# Designing a minibinder for a TfoX N-terminal domain-containing protein

The target is a TfoX N-terminal domain-containing protein.

Target sequence: MHSDPGLVARVRDHIGRTRGVSEKVMFGGVAFFLDGNIVAGVWHEDLIARLGPAAADALDEPHVRPFDITGRPMTNWVMVDPDGIDTQRQLADWLGRALAFVGTLPAKPLKPRRS

Starting binder sequence: SEEEELEAIAKIIETEEGREAFAKIYAPILARRYPDLIPPKPGDSEEEIVEKVIDFLDDIILLGYNLPDDTELYYNYLRLLKEAIEEKKKQ

Predicted starting complex, target first:
Amino acid sequence: MHSDPGLVARVRDHIGRTRGVSEKVMFGGVAFFLDGNIVAGVWHEDLIARLGPAAADALDEPHVRPFDITGRPMTNWVMVDPDGIDTQRQLADWLGRALAFVGTLPAKPLKPRRS
Amino acid sequence: SEEEELEAIAKIIETEEGREAFAKIYAPILARRYPDLIPPKPGDSEEEIVEKVIDFLDDIILLGYNLPDDTELYYNYLRLLKEAIEEKKKQ
């Protein structure tokens, strides 16, 4: 299993020029970071978006479901299926919401976990 | 407590040596339980599966680094490891 490379490219095209954005392949998908904070991801053909408190209301929108790839749903995160990100405007809207939330978070220094 | 158990698991895998040792024991269980998170490839050798699991464990540790104030996702991944440990005890 792997992330859809077309969707990864679309997300990269939308946010990759933003200062402080990086990406990494993780858990069979792709994660995007803004200043050390995960902001979005691609899992198979779905978008993962970190919306913070706005996630609760977003779950009432079409094509949105809880982020639950570990078997437990996540607070503050959503998944959006392909029909919800089909157009550039739809994708830009979800990414804009995620950037707006994550942009309020303190930047995190790059620091490895120590035992 | 559960948090103490999950942190003990994290401590085991925080070093490269710990990840290698953990993967050699638990890779068959982890790869079978979580094929979407540790994607199989037809013809994977036992050693290739262990290497994929080492990468998976490394990603969990990286997640803890990048989400220190949002432990929900990090602990969910550690619970996947706890479930593999529990299954092994029953074998």

All structures and binding effects described here are computed predictions, not measurements.

## Helices 3 and 4 and the loop between them

Do the binder substitutions L37->Y, F56->L, N66->M and Y77->F together help or hurt binding?

Result: They hurt badly, by prediction. The original residues touch the target's W43 and I69 (L37), F27 (F56), F33 (N66), and F27 and T70 (Y77). The candidate cannot be placed reliably, and no single substitution can be blamed.

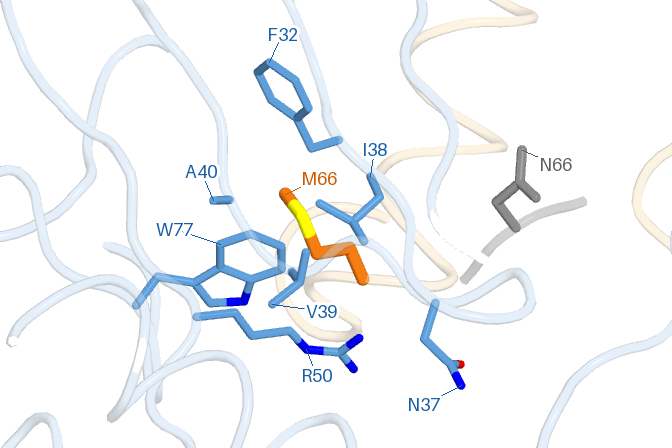
N66->M laid onto the earlier pose near target I38, V39 and R50, with the old side chain gray, the new one orange and target residues blue. The close-ups each come from a single predicted structure, whose polar contacts are dashed; the discussion ignores those that don't recur across predictions.

Is the combination K11->Q, Y65->M, N66->Y and E72->Y worth making?

Result: Probably not; binding is predicted to fall. Binder K11 has no steady contact, but Y65 rests against target L110, K111 and P112, N66 against F33, and E72 against M74 and T75. What replaces those contacts is uncertain, so the starting design remains the running best.

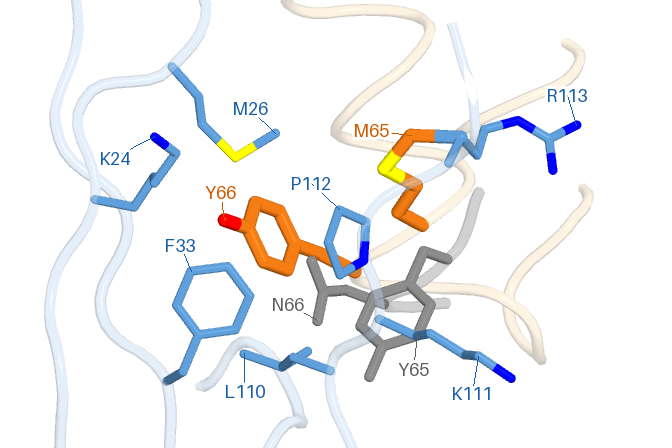
N66->Y and Y65->M with target F33, L110, K111 and P112.

Should R79->K bind worse than the running best?

Result: No, it should bind about the same. In helix 4, either side chain puts a positive charge against target R72, so any repulsion presumably persists. The substitution is not kept.

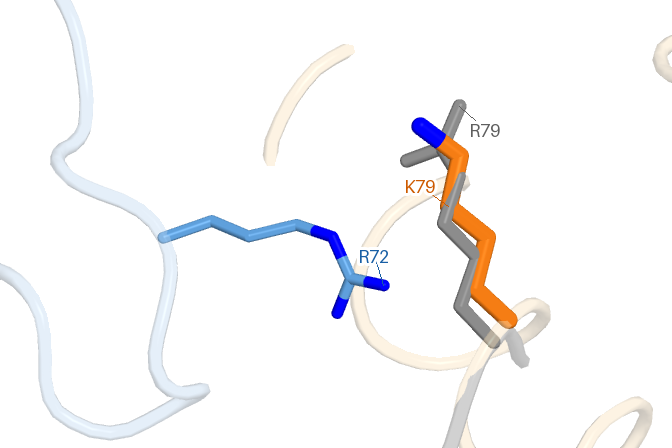
R79->K beside target R72.

Does G64->W lose affinity for the target?

Result: No, predicted affinity is preserved. Neither glycine nor the bulky tryptophan makes steady target contact from this helix 3 position. Binder D70 loses its salt bridge to target R50 at no apparent cost. Glycine stays.

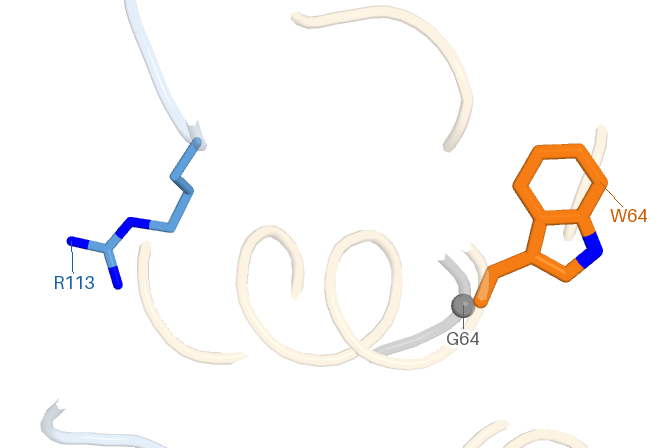
G64->W with target R113.

How does P68->D alter the interaction?

Result: The modelled interaction is enhanced. In the loop after helix 3, proline merely leans on target K108, whereas aspartate forms a salt bridge with it. That pairing plausibly explains the gain, though binder D70 also trades its bridge to target R50 for a hydrogen bond to target N76. This candidate becomes the running best.

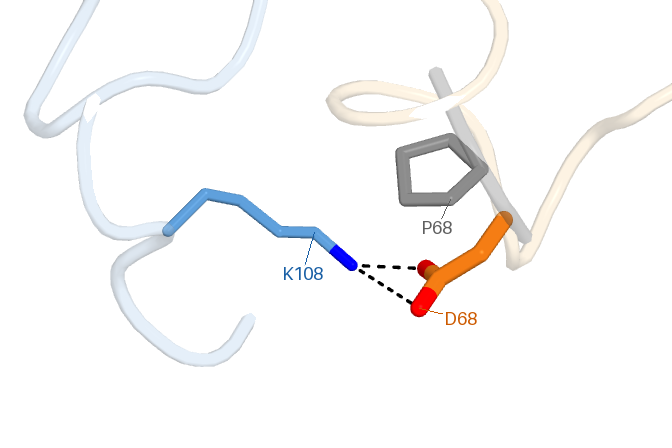
P68->D beside target K108.

## Around the target's F27, I69 and T70

Do R19->Y, L37->K, N66->L and Y77->W make the binder bind better?

Result: No, predicted binding is far worse. Binder R19 sits near the like-charged target R114, L37 touches target I69, N66 hydrogen-bonds to the target's G36 backbone, and Y77 meets target F27 and T70. No dependable pose emerges to show which change matters.

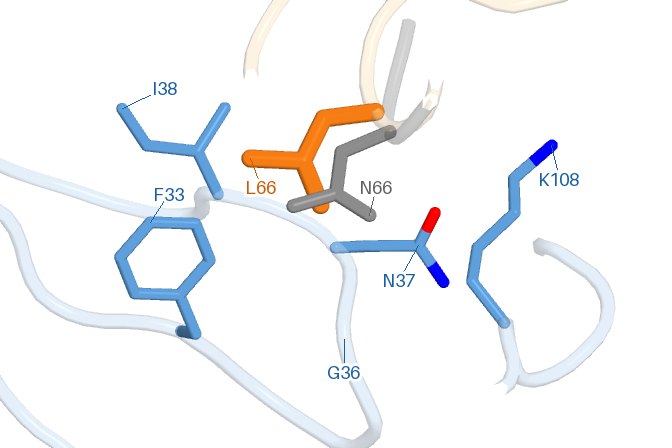
N66->L laid onto the earlier pose near target F33, G36 and K108.

Does Y77->F on its own help or hurt?

Result: It is predicted to help. This helix 4 ring keeps its contacts with target F27 and T70 and adds I69, while binder L80 now reaches T70 too. Removing the hydroxyl probably suits these largely nonpolar surroundings. F77 joins D68 in the running best, even though it was part of the first candidate's losing combination.

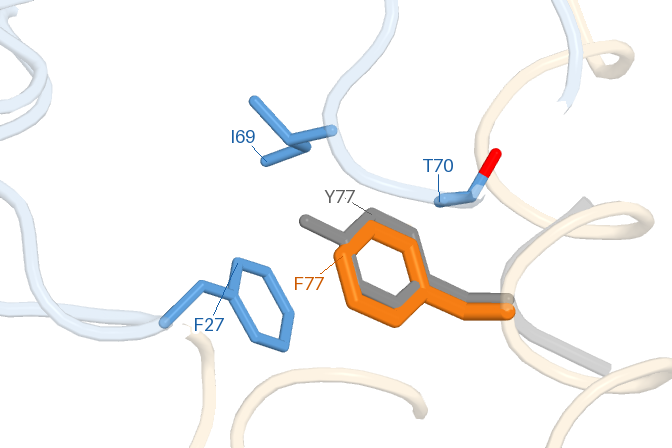
Y77->F with target F27, I69 and T70.

Is it worth combining F56->P, D68->P, D69->E and N76->I?

Result: Probably not; a large drop is predicted, with no trustworthy pose. The changes remove the binder's F56 ring from target F27 and its D68 bridge to K108. They also alter D69, which pairs with target R50 and K108, and binder N76, which touches target T70 and R72. Proline may additionally distort helix 3.

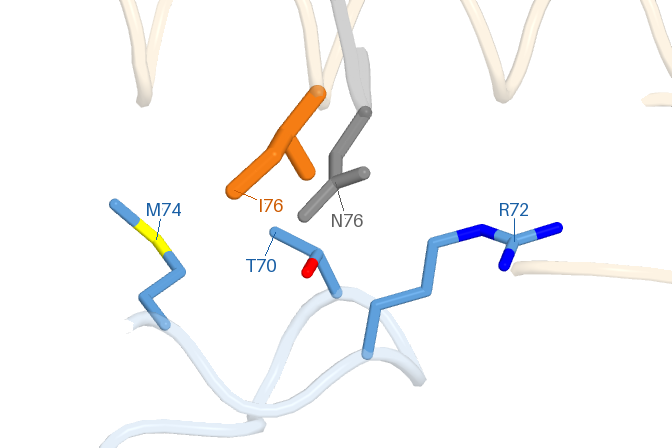
N76->I with target T70, R72 and M74.

Should D70->N, E72->R, F77->Y and L80->T together bind worse than the running best?

Result: Yes, much worse by prediction. Binder D70 only grazes the target, but E72 contacts target M74 and T75, and F77 and L80 both cover target T70. Restoring the hydroxyl at 77 may contribute, although the unresolved pose leaves the cause open.

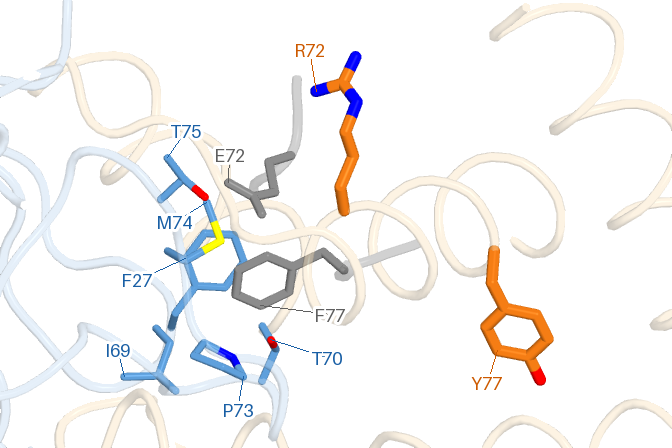
F77->Y and E72->R laid onto the earlier pose near target F27, I69, T70, M74 and T75.

## Helix 1, the loops and the helical face

Does E14->S lose affinity?

Result: Yes, predicted affinity falls. Neither residue steadily touches the target from helix 1. Elsewhere, binder L37 and P39 lose contact with target G28, while D59 and L62 gain contacts with target F27 and M26. These distant shifts offer no clear explanation.

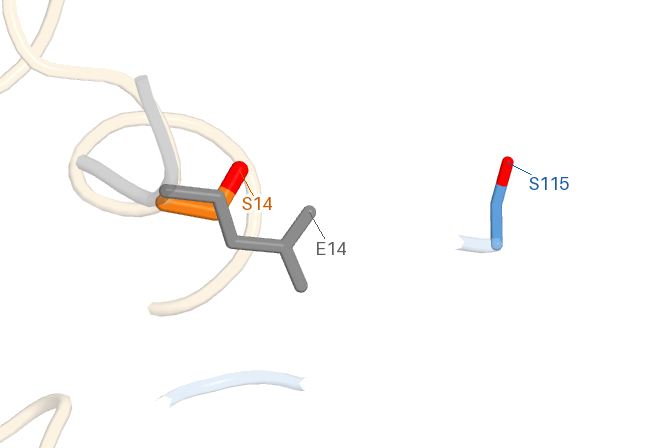
E14->S with target S115.

How does D70->E change the interaction?

Result: The computed interaction is essentially unaltered. The longer side chain turns a glancing loop contact into a hydrogen bond with target N76, but an extra bond need not bring extra affinity. D70 stays.

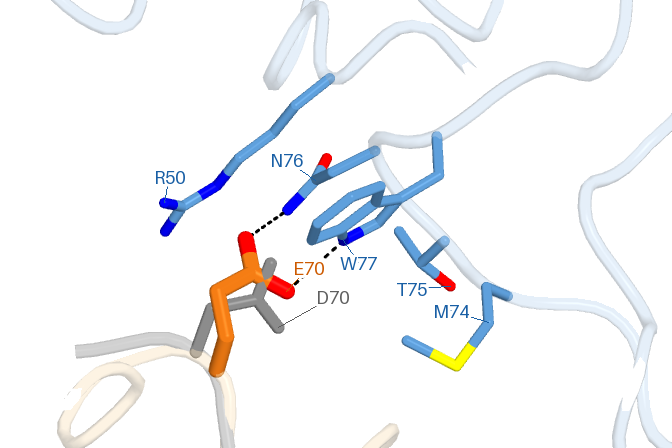
D70->E with target R50, T75, N76 and W77.

Does P39->Q improve binding?

Result: No, it is expected to bind worse. The loop proline lies against target H2 and G28. Glutamine hydrogen-bonds to H2 but leaves G28, and binder L37 loses its hold on target G28 and I69. Proline's rigidity may help position this loop.

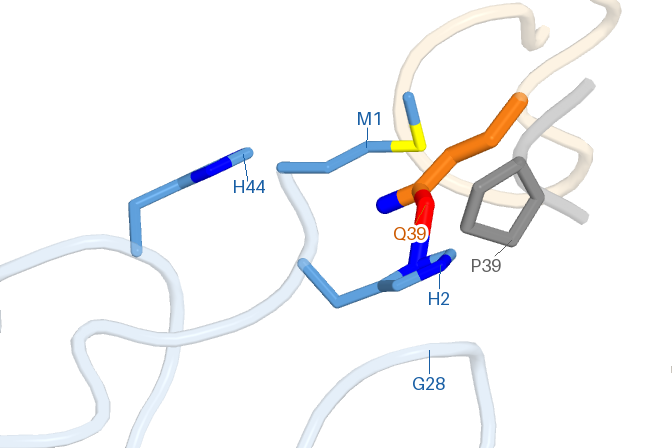
P39->Q with target H2 and G28.

Does F77->D help or hurt?

Result: It hurts greatly in the prediction. Aspartate still touches target F27 but loses I69 and T70, and binder N76 also lets go of T70. A short, charged side chain seems a poor fit where phenylalanine does best and tyrosine is tolerated.

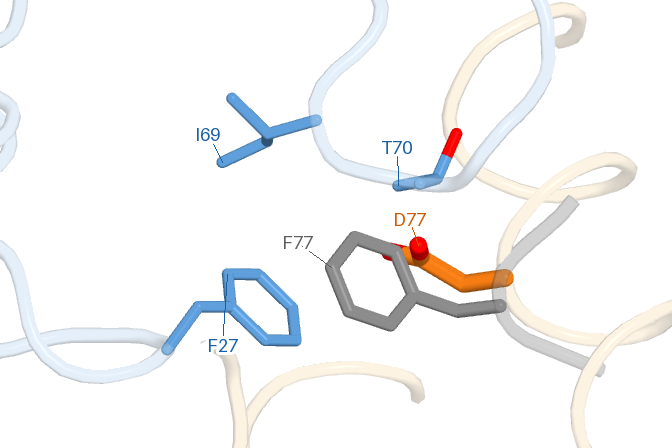
F77->D with target F27, I69 and T70.

Are R19->A, P39->Q, L63->M and L67->W worth making together?

Result: Probably not; binding is predicted to fall sharply. Binder position 19 stays marginal, Q39 hydrogen-bonds to the target's G28 backbone, M63 keeps target F27, and W67 touches target I38 as well as W77. Meanwhile, binder L37 loses target G28 and I69, and D69 loses its bridge to R50. P39->Q is unfavorable alone, but its share here is unknown.

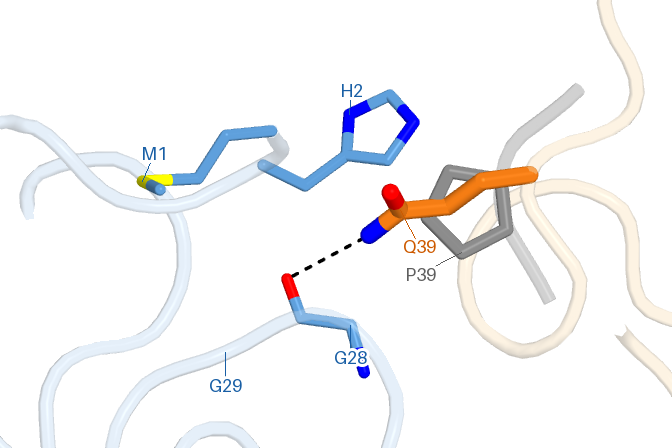
P39->Q with target H2 and G28.

## Helix 3 and the target's K24, M26, I38 and R114

Should D59->Q, L62->E, N66->L and T71->E together bind worse than the running best?

Result: No, they should bind better, in a shifted pose. Binder Q59 gives up aspartate's salt bridge to target K24 and hydrogen-bonds to the F27 backbone. E62 bridges target K24 and R114, where leucine offered only nonpolar contact. L66 lies on target K24 and M26, leaving asparagine's partners F33 and G36. E71 pairs with target R50 and K108, where threonine had no steady contact.

Acids meeting basic residues plausibly drive the gain, but no substitution earns individual credit. All four enter the running best.

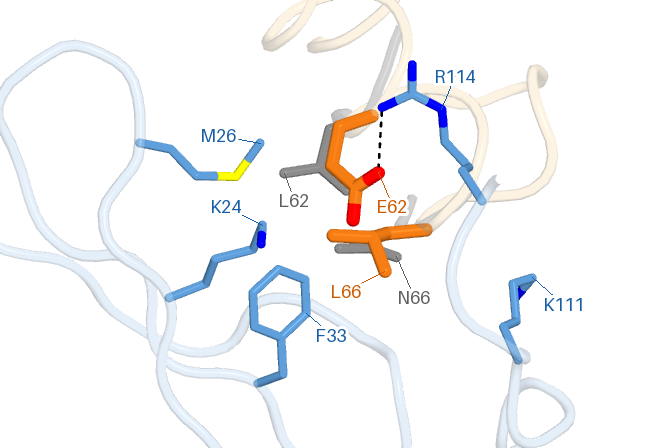
N66->L and L62->E, with the old binder laid onto the new pose, near target K24, M26, F33 and R114.

Does L67->D lose affinity?

Result: Yes, a large loss is predicted. At the end of helix 3, leucine nestles against target I38, and its backbone hydrogen-bonds to K108. With aspartate, the binder has no convincing placement, probably because a charge replaces a hydrophobic contact.

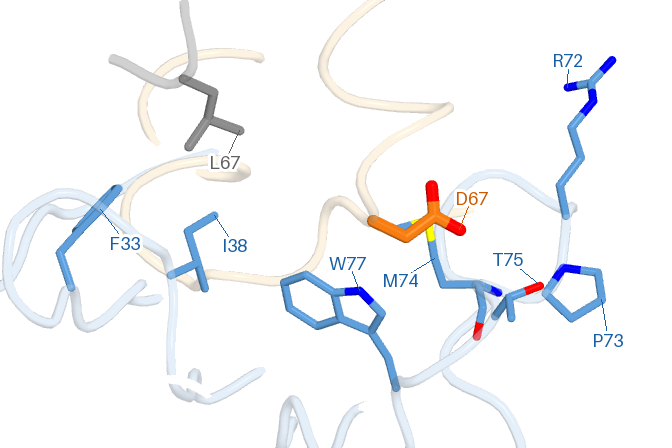
L67->D laid onto the earlier pose near target F33, I38 and W77.

How does E62->V alter the interaction?

Result: The modelled interaction is greatly diminished. Valine loses the salt bridges to target K24 and R114 and only brushes K24 and M26. Binder I61 and Y65 also lose contacts with target R114 and P112, and new bridges from D69 and D70 do not compensate. Glutamate's reach and charge both appear useful in this pose.

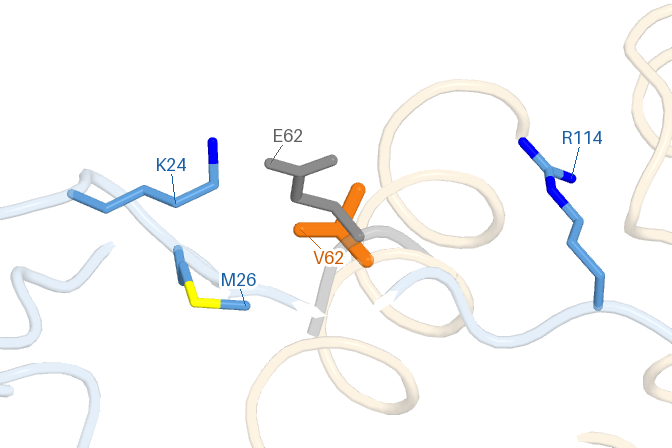
E62->V with target K24, M26 and R114.

## What the target wants from a binder

The best design carries D59->Q, L62->E, N66->L, P68->D, T71->E and Y77->F. It has a confidently modelled interface and is predicted to bind far better than the start.

Final binder sequence: SEEEELEAIAKIIETEEGREAFAKIYAPILARRYPDLIPPKPGDSEEEIVEKVIDFLDQIIELGYLLDDDEELYYNFLRLLKEAIEEKKKQ

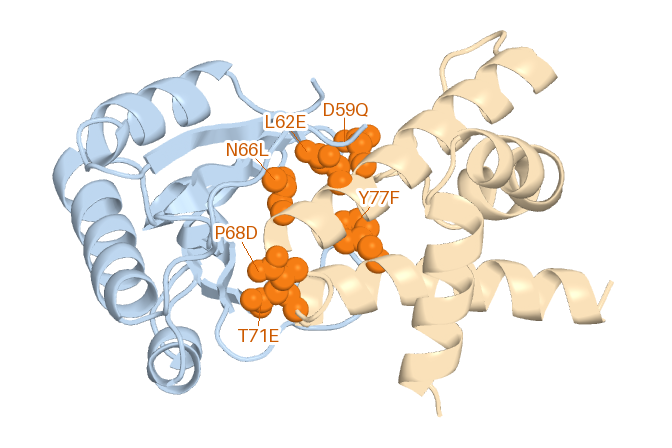
The final complex, with the target pale blue, the binder pale orange and side chains that differ from the start as orange spheres.

The predictions favor a hydrophobic center. Binder F56, I60, L63 and F77 gather around target F27, while L66 covers M26, L67 meets I38, and L73 touches F67 and M74. Single substitutions support phenylalanine at 77 and leucine at 67; the other roles rest mainly on modelled contacts.

Around that center, they favor acids that reach the target's basic residues: binder E62 for K24 and R114, D68 for K108 and K111, and E71 for R50 and K108. The evidence is most direct at 62 and 68.

They disfavor aspartate at binder positions 67 and 77, valine at 62, glutamine in place of P39 and, for unclear reasons, serine at 14. Tryptophan at 64, glutamate at 70 and lysine at 79 offer no predicted gain.